Client: The target is NADH dehydrogenase subunit E, or possibly one domain of it: MKKFALGTVMALATVLSAGHASAQTALKDVAHVRDGIIAVGMAYEISEQCDSIRARLFRGYSYLQSLRSHASGLGFSDDEIDAYINDDAEKDRLEGIARAQLVALGAVADDSESYCAVGRAQIAANTRVGWLLR

The starting binder is a nanobody: QVQLQESGGGLVQPGGSLRLSCAASGRISGIPLESWFRQAPGKEREFVAVAESNGDDAFYADSVQGRFTVSRDDAKNTVYLQMNSLKPEDTAVYYCAIIVFGRAFDFRTYWGQGTQVTVSA

Modelled complex:
């Protein structure tokens, strides 16, 4: 369903284009979704850099599906969610945040054991990131 | 790039068993989730089972838990679905799927063409 009870998008383009652009932008600012994606990205990076820690892939998949459901529950249309998910610039931004958070936790580029130490600490603390790892 | 071919479907009586196979060919970058979905007539495609390729874990839909078993043969690059105690409600087209994570919140799903399972008296 194209969500437009506002089917006259053209007539509202000047005002509601800000609204619809804000809806796209607003999804990027939904903390639950943003922080969840960052957590998945951090777990993914740890599993890539640390050979002794594995990502819980089905948990990751299921969690990402729950974030989509959360966005839908807030009233974002499938088209808006798909546009957000397929936005390469936003993916790059969130990946950058995830890497910066890993560095803040002690990860060091090209030092795989530093990622293992971060991963073990996250698992022990049962953070969202640690919950995605084993 | 990845091609999936299911086999092993057919007609079976209630209480019977079938074993589905999914042979994968082509190159998969990353660590995949190897999974089974099904679609009954007039219904949406639904999750059935998944095997994690980076561990021993498998996960099942509630409706098949205890009756279905997913397994892998890494040497043959093949995923199996053993279906026991089949019920008419299990009648569906069964799809093999491989889910590959790329970027932090992105994944790509590769689908097979499907194999029909019919459970009827």
């Amino acid at each position: 369903m194209k969500k437009f009870a506002l089917g006259t998008v053209m007539a509202l383009a000047t005002v509601l284009s800000a609204g619809h652009a804000s809806a796209q932008t607003a999804l990027k600012d939904v903390a639950h979704v943003r922080d969840g994606i960052i957590a998945v990205g951090m777990a993914y990076e740890i599993s890539e850099q640390c050979d002794s820690i594995r990502a819980r892939l089905f948990r990751g998949y299921s969690y990402l599906q729950s974030l989509r459901s959360h966005a839908s529950g807030l009233g974002f249309s499938d088209d808006e969610i798909d546009a957000y998910i397929n936005d390469d610039a936003e993916k790059d931004r969130l990946e950058g945040i995830a890497r910066a958070q890993l560095v803040a936790l002690g990860a060091v580029a090209d030092d795989s054991e530093s990622y293992c130490a971060v991963g073990r600490a996250q698992i022990a603390a049962n953070t969202r990131v640690g919950w995605l790892l084993r | 790039q990845v091609q999936l071919q299911e086999s092993g479907g057919g007609l079976v009586q209630p209480g019977g068993s079938l074993r589905l196979s999914c042979a994968a060919s082509g190159r998969i970058s990353g660590i995949p989730l190897e999974s089974w979905f099904r679609q009954a007539p007039g219904k949406e495609r639904e999750f059935v089972a998944v095997a994690e390729s980076n561990g021993d874990d498998a996960f099942y839909a509630d409706s098949v838990q205890g009756r279905f078993t997913v397994s892998r043969d890494d040497a043959k690059n093949t995923v199996y679905l053993q279906m026991n105690s089949l019920k008419p409600e299990d009648t569906a087209v069964y799809y093999c799927a491989i889910i590959v994570f790329g970027r932090a919140f992105d994944f790509r799903t590769y689908w097979g063409q499907g194999t029909q399972v019919t459970v009827s008296a």

What does the site look like?

Consultant: The target offers a hydrophobic patch around L57, F58 and Y61, flanked by loop arginines R54, R56 and R134 and a helical surface including Y44, K91 and E95. The nanobody's CDR2 faces the arginines, CDR1 the patch, and CDR3 the helices. Numbering is sequential along each chain, not an antibody scheme. All structures and outcomes here are computed, not measured.

Client: What does I31F/N54Q do to the nanobody?

Consultant: It is expected to reduce affinity. In CDR1, F31 still touches target L57. In CDR2, the longer Q54 gains hydrogen bonds to the target's arginines but gives up asparagine's bond to the target A55 backbone, which may matter more.

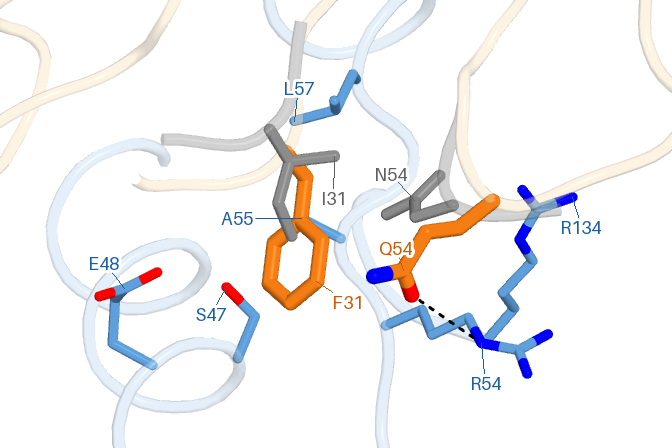
I31F/N54Q near target R54, A55 and L57, with old side chains gray, new ones orange and target residues blue. Dashes in these pictures mark polar contacts in a single prediction; the description keeps to bonds found in a majority of the models.

Client: And N54M/D57Y?

Consultant: A far poorer predicted binder, with no reliable placement. Methionine cannot make the side-chain hydrogen bond to target A55, and tyrosine cannot replace the salt bridge to target R134. Either loss could be responsible.

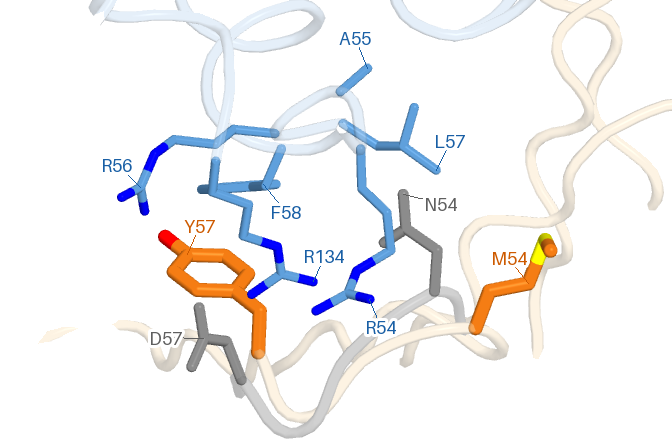
N54M/D57Y beside target A55 and R134.

Client: What about L33V/N54Y/D56Y?

Consultant: Predicted affinity falls sharply, and the pose is uncertain. Valine shortens a CDR1 side chain spanning the target's patch, while CDR2 acquires bulky rings and loses an acid near the arginines, though binder D56 has no stable contact here.

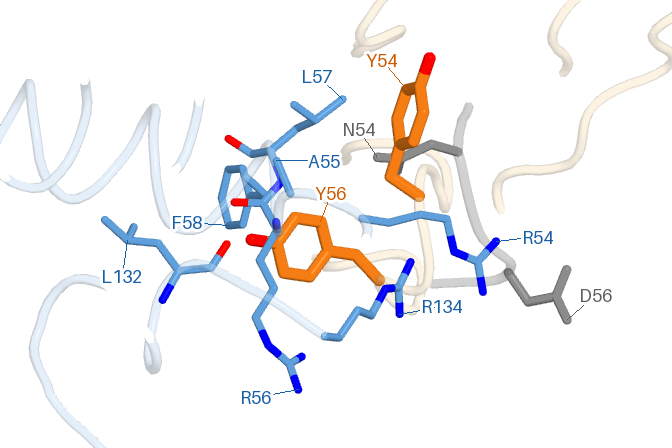
N54Y/D56Y overlaid on the earlier pose, near target R54, R56 and R134.

Client: How does G55S/A104L/D106G fare?

Consultant: Expected affinity is essentially unchanged, though the binder shifts. In CDR3, L104 fills space against target G41, L94 and E95, while G106 forfeits the salt bridge to target K91. These may cancel out; binder position 55 stays peripheral.

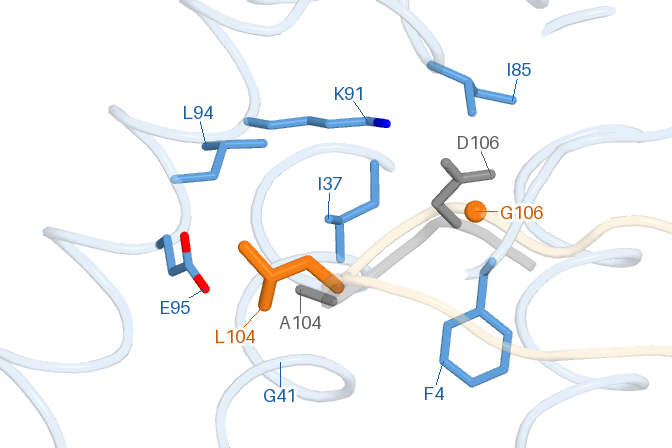
A104L/D106G near target G41, K91 and L94.

Client: And R103L/D106S?

Consultant: That mutant is a poorer predicted binder. Both new side chains reach the target, but neither is charged, so CDR3's salt bridges to target D92, E95 and K91 disappear, apparently without enough packing to compensate.

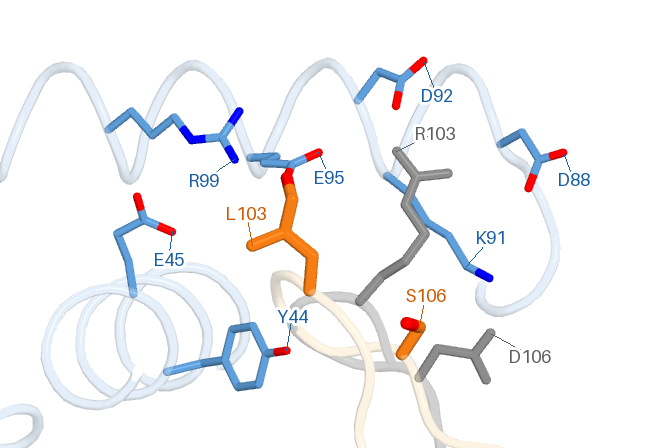
R103L/D106S facing target K91, D92 and E95.

Client: What happens with I31V/F59Y/D106M?

Consultant: Predicted binding stays about level. Binder V31 and Y59 preserve contact with target L57 and F58, respectively. M106 trades the salt bridge for packing against target I85 and K91, again suggesting that bridge is dispensable.

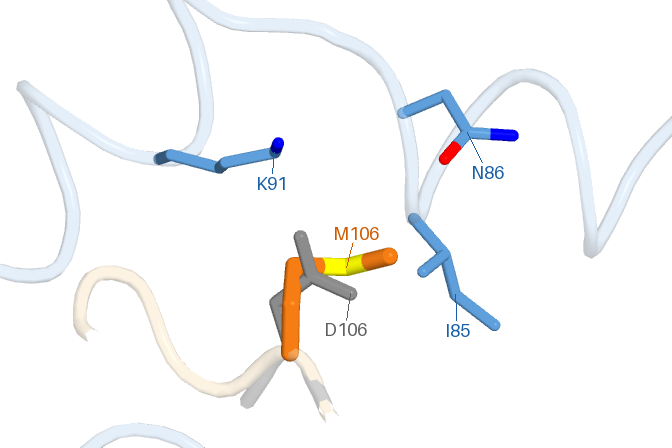
D106M beside target I85 and K91.

Client: How about L33Y/E52M/D106V?

Consultant: It is expected to reduce affinity greatly, and no dependable pose emerges. Binder E52 hydrogen-bonds to the backbone of target L57 and F58 and pairs with R134; methionine can do neither. That is a plausible cause, though the other substitutions may contribute.

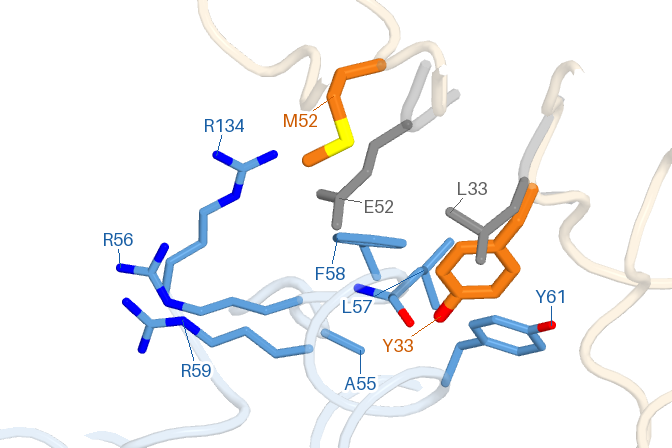
L33Y/E52M overlaid on the earlier pose, near target L57, F58 and R134.

Client: And G55A/I99K?

Consultant: Another much poorer predicted binder that finds no settled position. Lysine puts a charge where CDR3's I99 rests against target Y61, probably an unwelcome exchange. Alanine may also constrain the CDR2 turn.

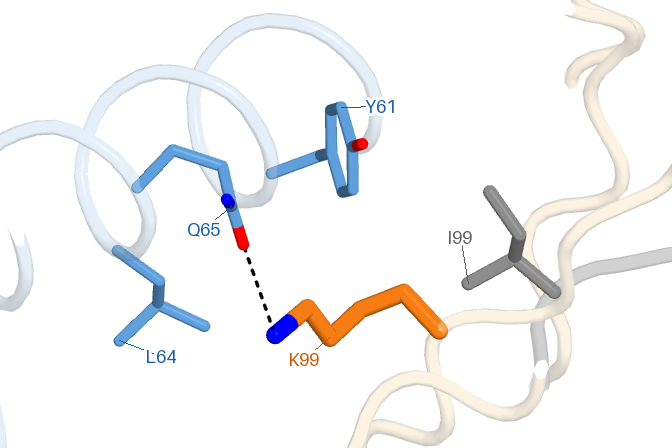
I99K near target Y61 and L64.

Client: What does G102E/F107Y do?

Consultant: It is expected to enhance affinity, and becomes the best design so far. Y107 keeps the aromatic contact with target Y61 and L64, and binder F105 now reaches L64 too. E102 only grazes target Y44, losing glycine's backbone hydrogen bond, so the contacts explain little of the gain.

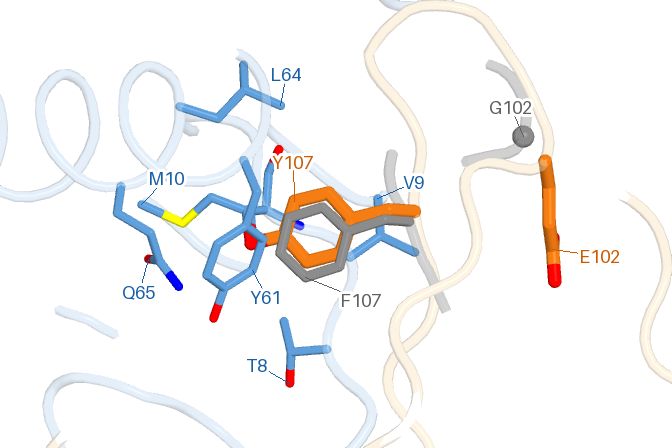
G102E/F107Y with target Y61, L64 and Q65.

Client: With those carried forward, what about N54S/I99V?

Consultant: Predicted affinity drops. Serine keeps the backbone bond to target R54 but misses A55. The smaller V99 still meets target Y61, while binder F105 exchanges target L64 for G41. Shorter side chains may fit less snugly here.

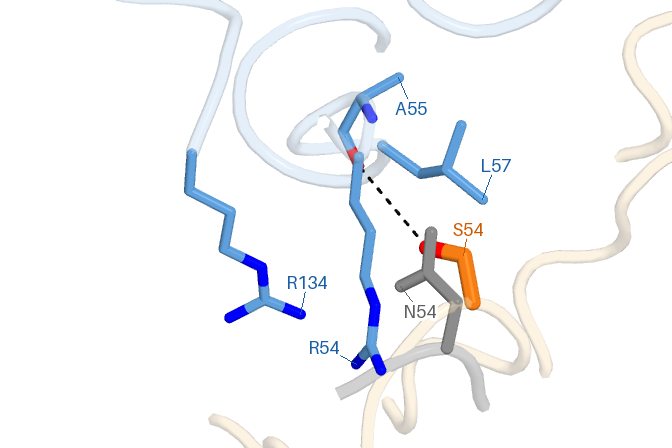
N54S beside target R54 and A55.

Client: And F59L/I99V/Y107V?

Consultant: This is a poorer predicted binder. L59 keeps target F58 and V99 keeps target Y61, but V107 and binder F105 both lose target L64, and binder D57 loses its salt bridge. Shrinking these side chains probably leaves the patch less covered.

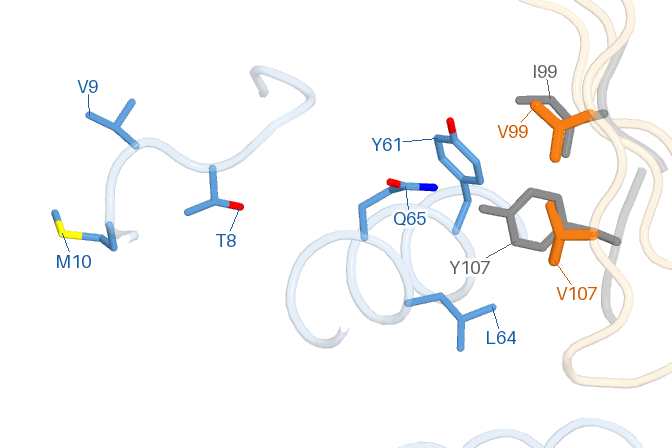
I99V/Y107V near target Y61 and L64.

Client: What comes of I31L/L33F?

Consultant: A better predicted binder, which takes over as the best design so far. L31 reaches target Y44 as well as L57, and F33 brings a ring to target L57, F58 and Y61, plausibly filling the patch better. CDR2 also rearranges: binder D56 engages target R56 and the L57 and F58 backbone, while binder E52 releases target L57 and R134.

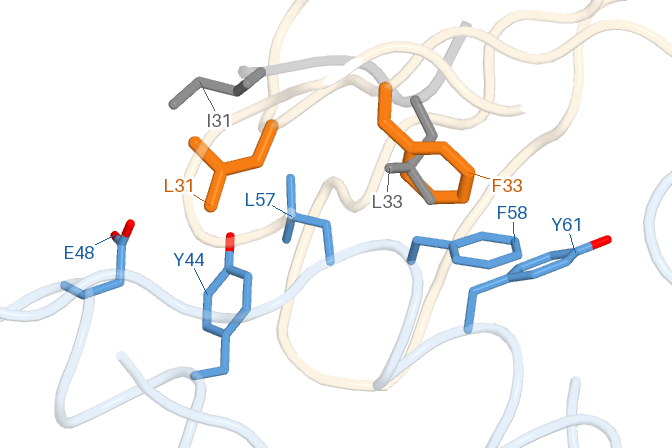
I31L/L33F against target Y44, L57, F58 and Y61.

Client: From there, F33L/R103P?

Consultant: Expected affinity falls steeply, and the pose moves. L33 touches the same patch, but binder D56 loses target R56 as binder E52 returns to the target backbone. P103 abandons the salt bridges to target D92 and E95 and contacts Y44 instead. This mutant cannot separate the two effects.

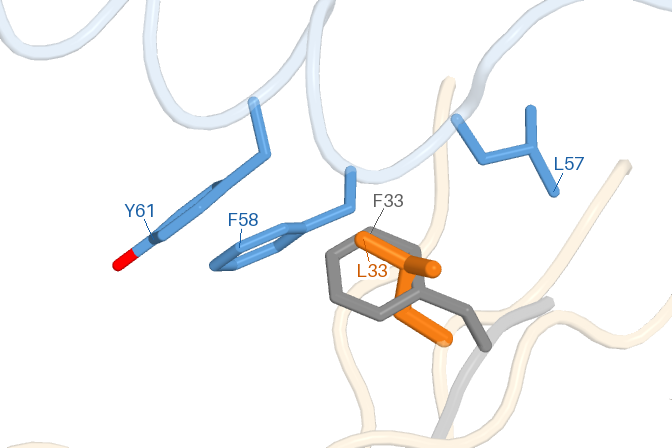
F33L against target L57, F58 and Y61.

Client: And P32H/R103P/A104L?

Consultant: That is expected to enhance affinity, making it the best design so far. P103 again meets target Y44, L104 lies against target G41 and R99, and H32 only skims target L57. Binder D56 exchanges its backbone contacts for salt bridges to target R56 and R134. Proline is therefore acceptable in this company, which suggests that losing F33 hurt the previous mutant.

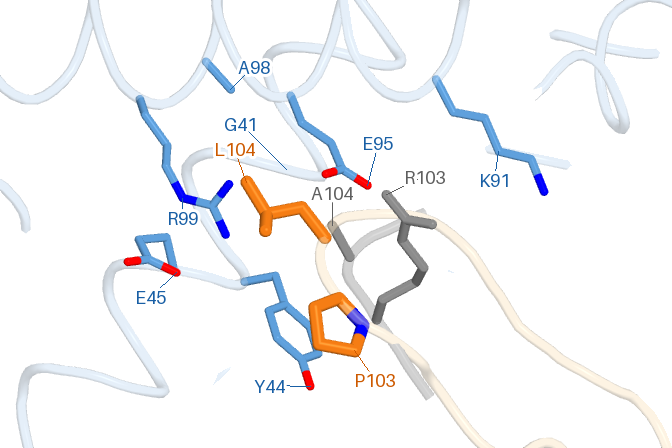
R103P/A104L near target G41, Y44 and R99.

Client: On that background, what does D56Q/F101G do?

Consultant: It gives a far poorer predicted binder, without a trustworthy pose. Glutamine removes the charge pairing with target R56 and R134, and glycine removes a CDR3 ring from target L57. Both losses could matter.

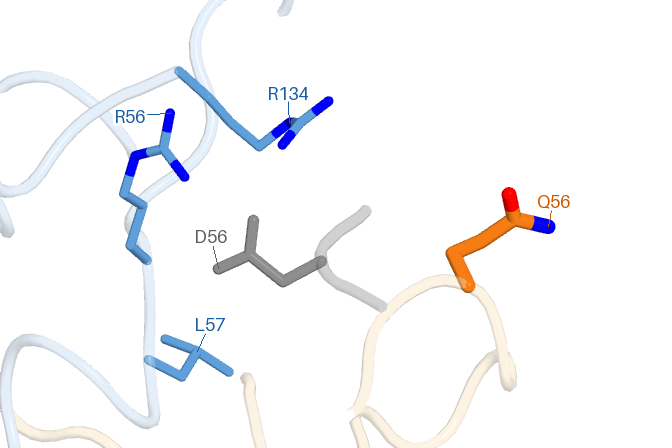
D56Q overlaid on the earlier pose, beside target R56 and R134.

Client: How about L31I/D56Y?

Consultant: Predicted affinity is greatly reduced. I31 retains target Y44 and L57, whereas Y56 makes no lasting contact. The missing salt bridges are the likelier cause, despite binder E52 regaining hydrogen bonds to the target backbone.

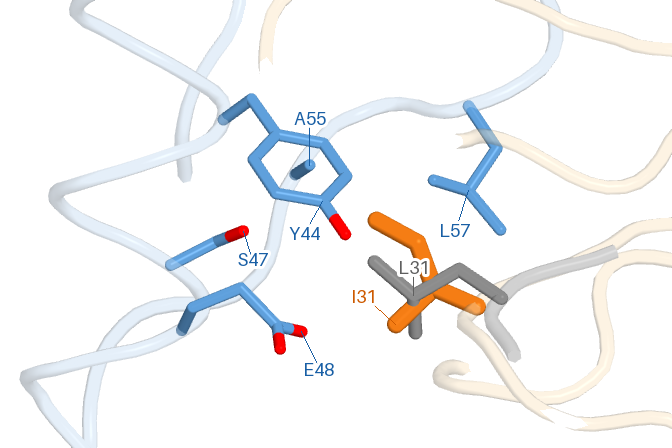
L31I near target Y44 and L57.

Client: And L31M/F101S/P103D?

Consultant: Expect a large loss of affinity, with a shifted pose. M31 loses target Y44, S101 offers target L57 much less hydrophobic surface, and D103 sets a charge against Y44. Binder D56 also loses target R134. No single culprit stands out.

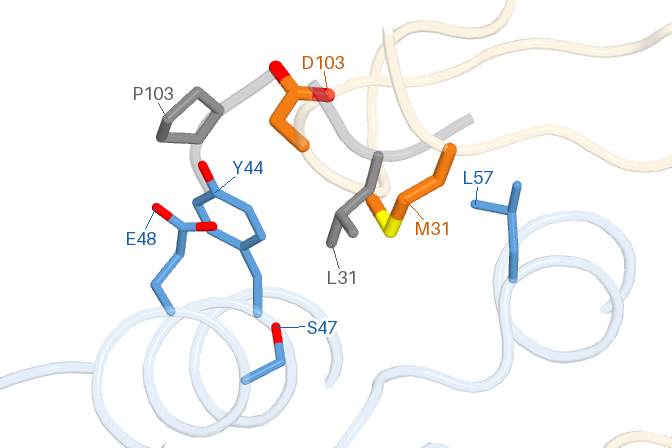
L31M/P103D near target Y44, E48 and L57.

Client: Which design is best overall?

Consultant: The one carrying I31L/P32H/L33F/G102E/R103P/A104L/F107Y, a far better predicted binder than the start, with a confidently modelled interface: QVQLQESGGGLVQPGGSLRLSCAASGRISGLHFESWFRQAPGKEREFVAVAESNGDDAFYADSVQGRFTVSRDDAKNTVYLQMNSLKPEDTAVYYCAIIVFEPLFDYRTYWGQGTQVTVSA

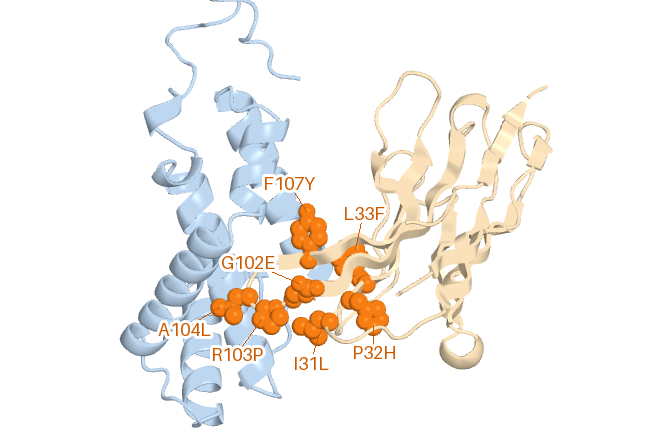
The final complex, with the target pale blue, the binder pale orange and side chains differing from the start as orange spheres.

Client: So what does this target want from a binder?

Consultant: The predictions favor generous hydrophobic coverage of target L57, F58 and Y61, supplied by binder L31, F33, F47, V50, F59, I99 and F101. Binder Y107 extends that coverage to target L64 and hydrogen-bonds to Q65. Along the target's helices, they favor nonpolar P103, L104 and F105, while binder position 106 tolerates losing its charge. In CDR2, they favor a compact asparagine at 54 for the target A55 backbone and an acid at 56 for target R56 and R134.

Because substitutions come in groups, these individual roles remain inferences. Still, the predictions argue against stripping CDR2 of its acids, crowding it with bulky residues, shrinking the rings over the patch, or placing a charge at binder position 99.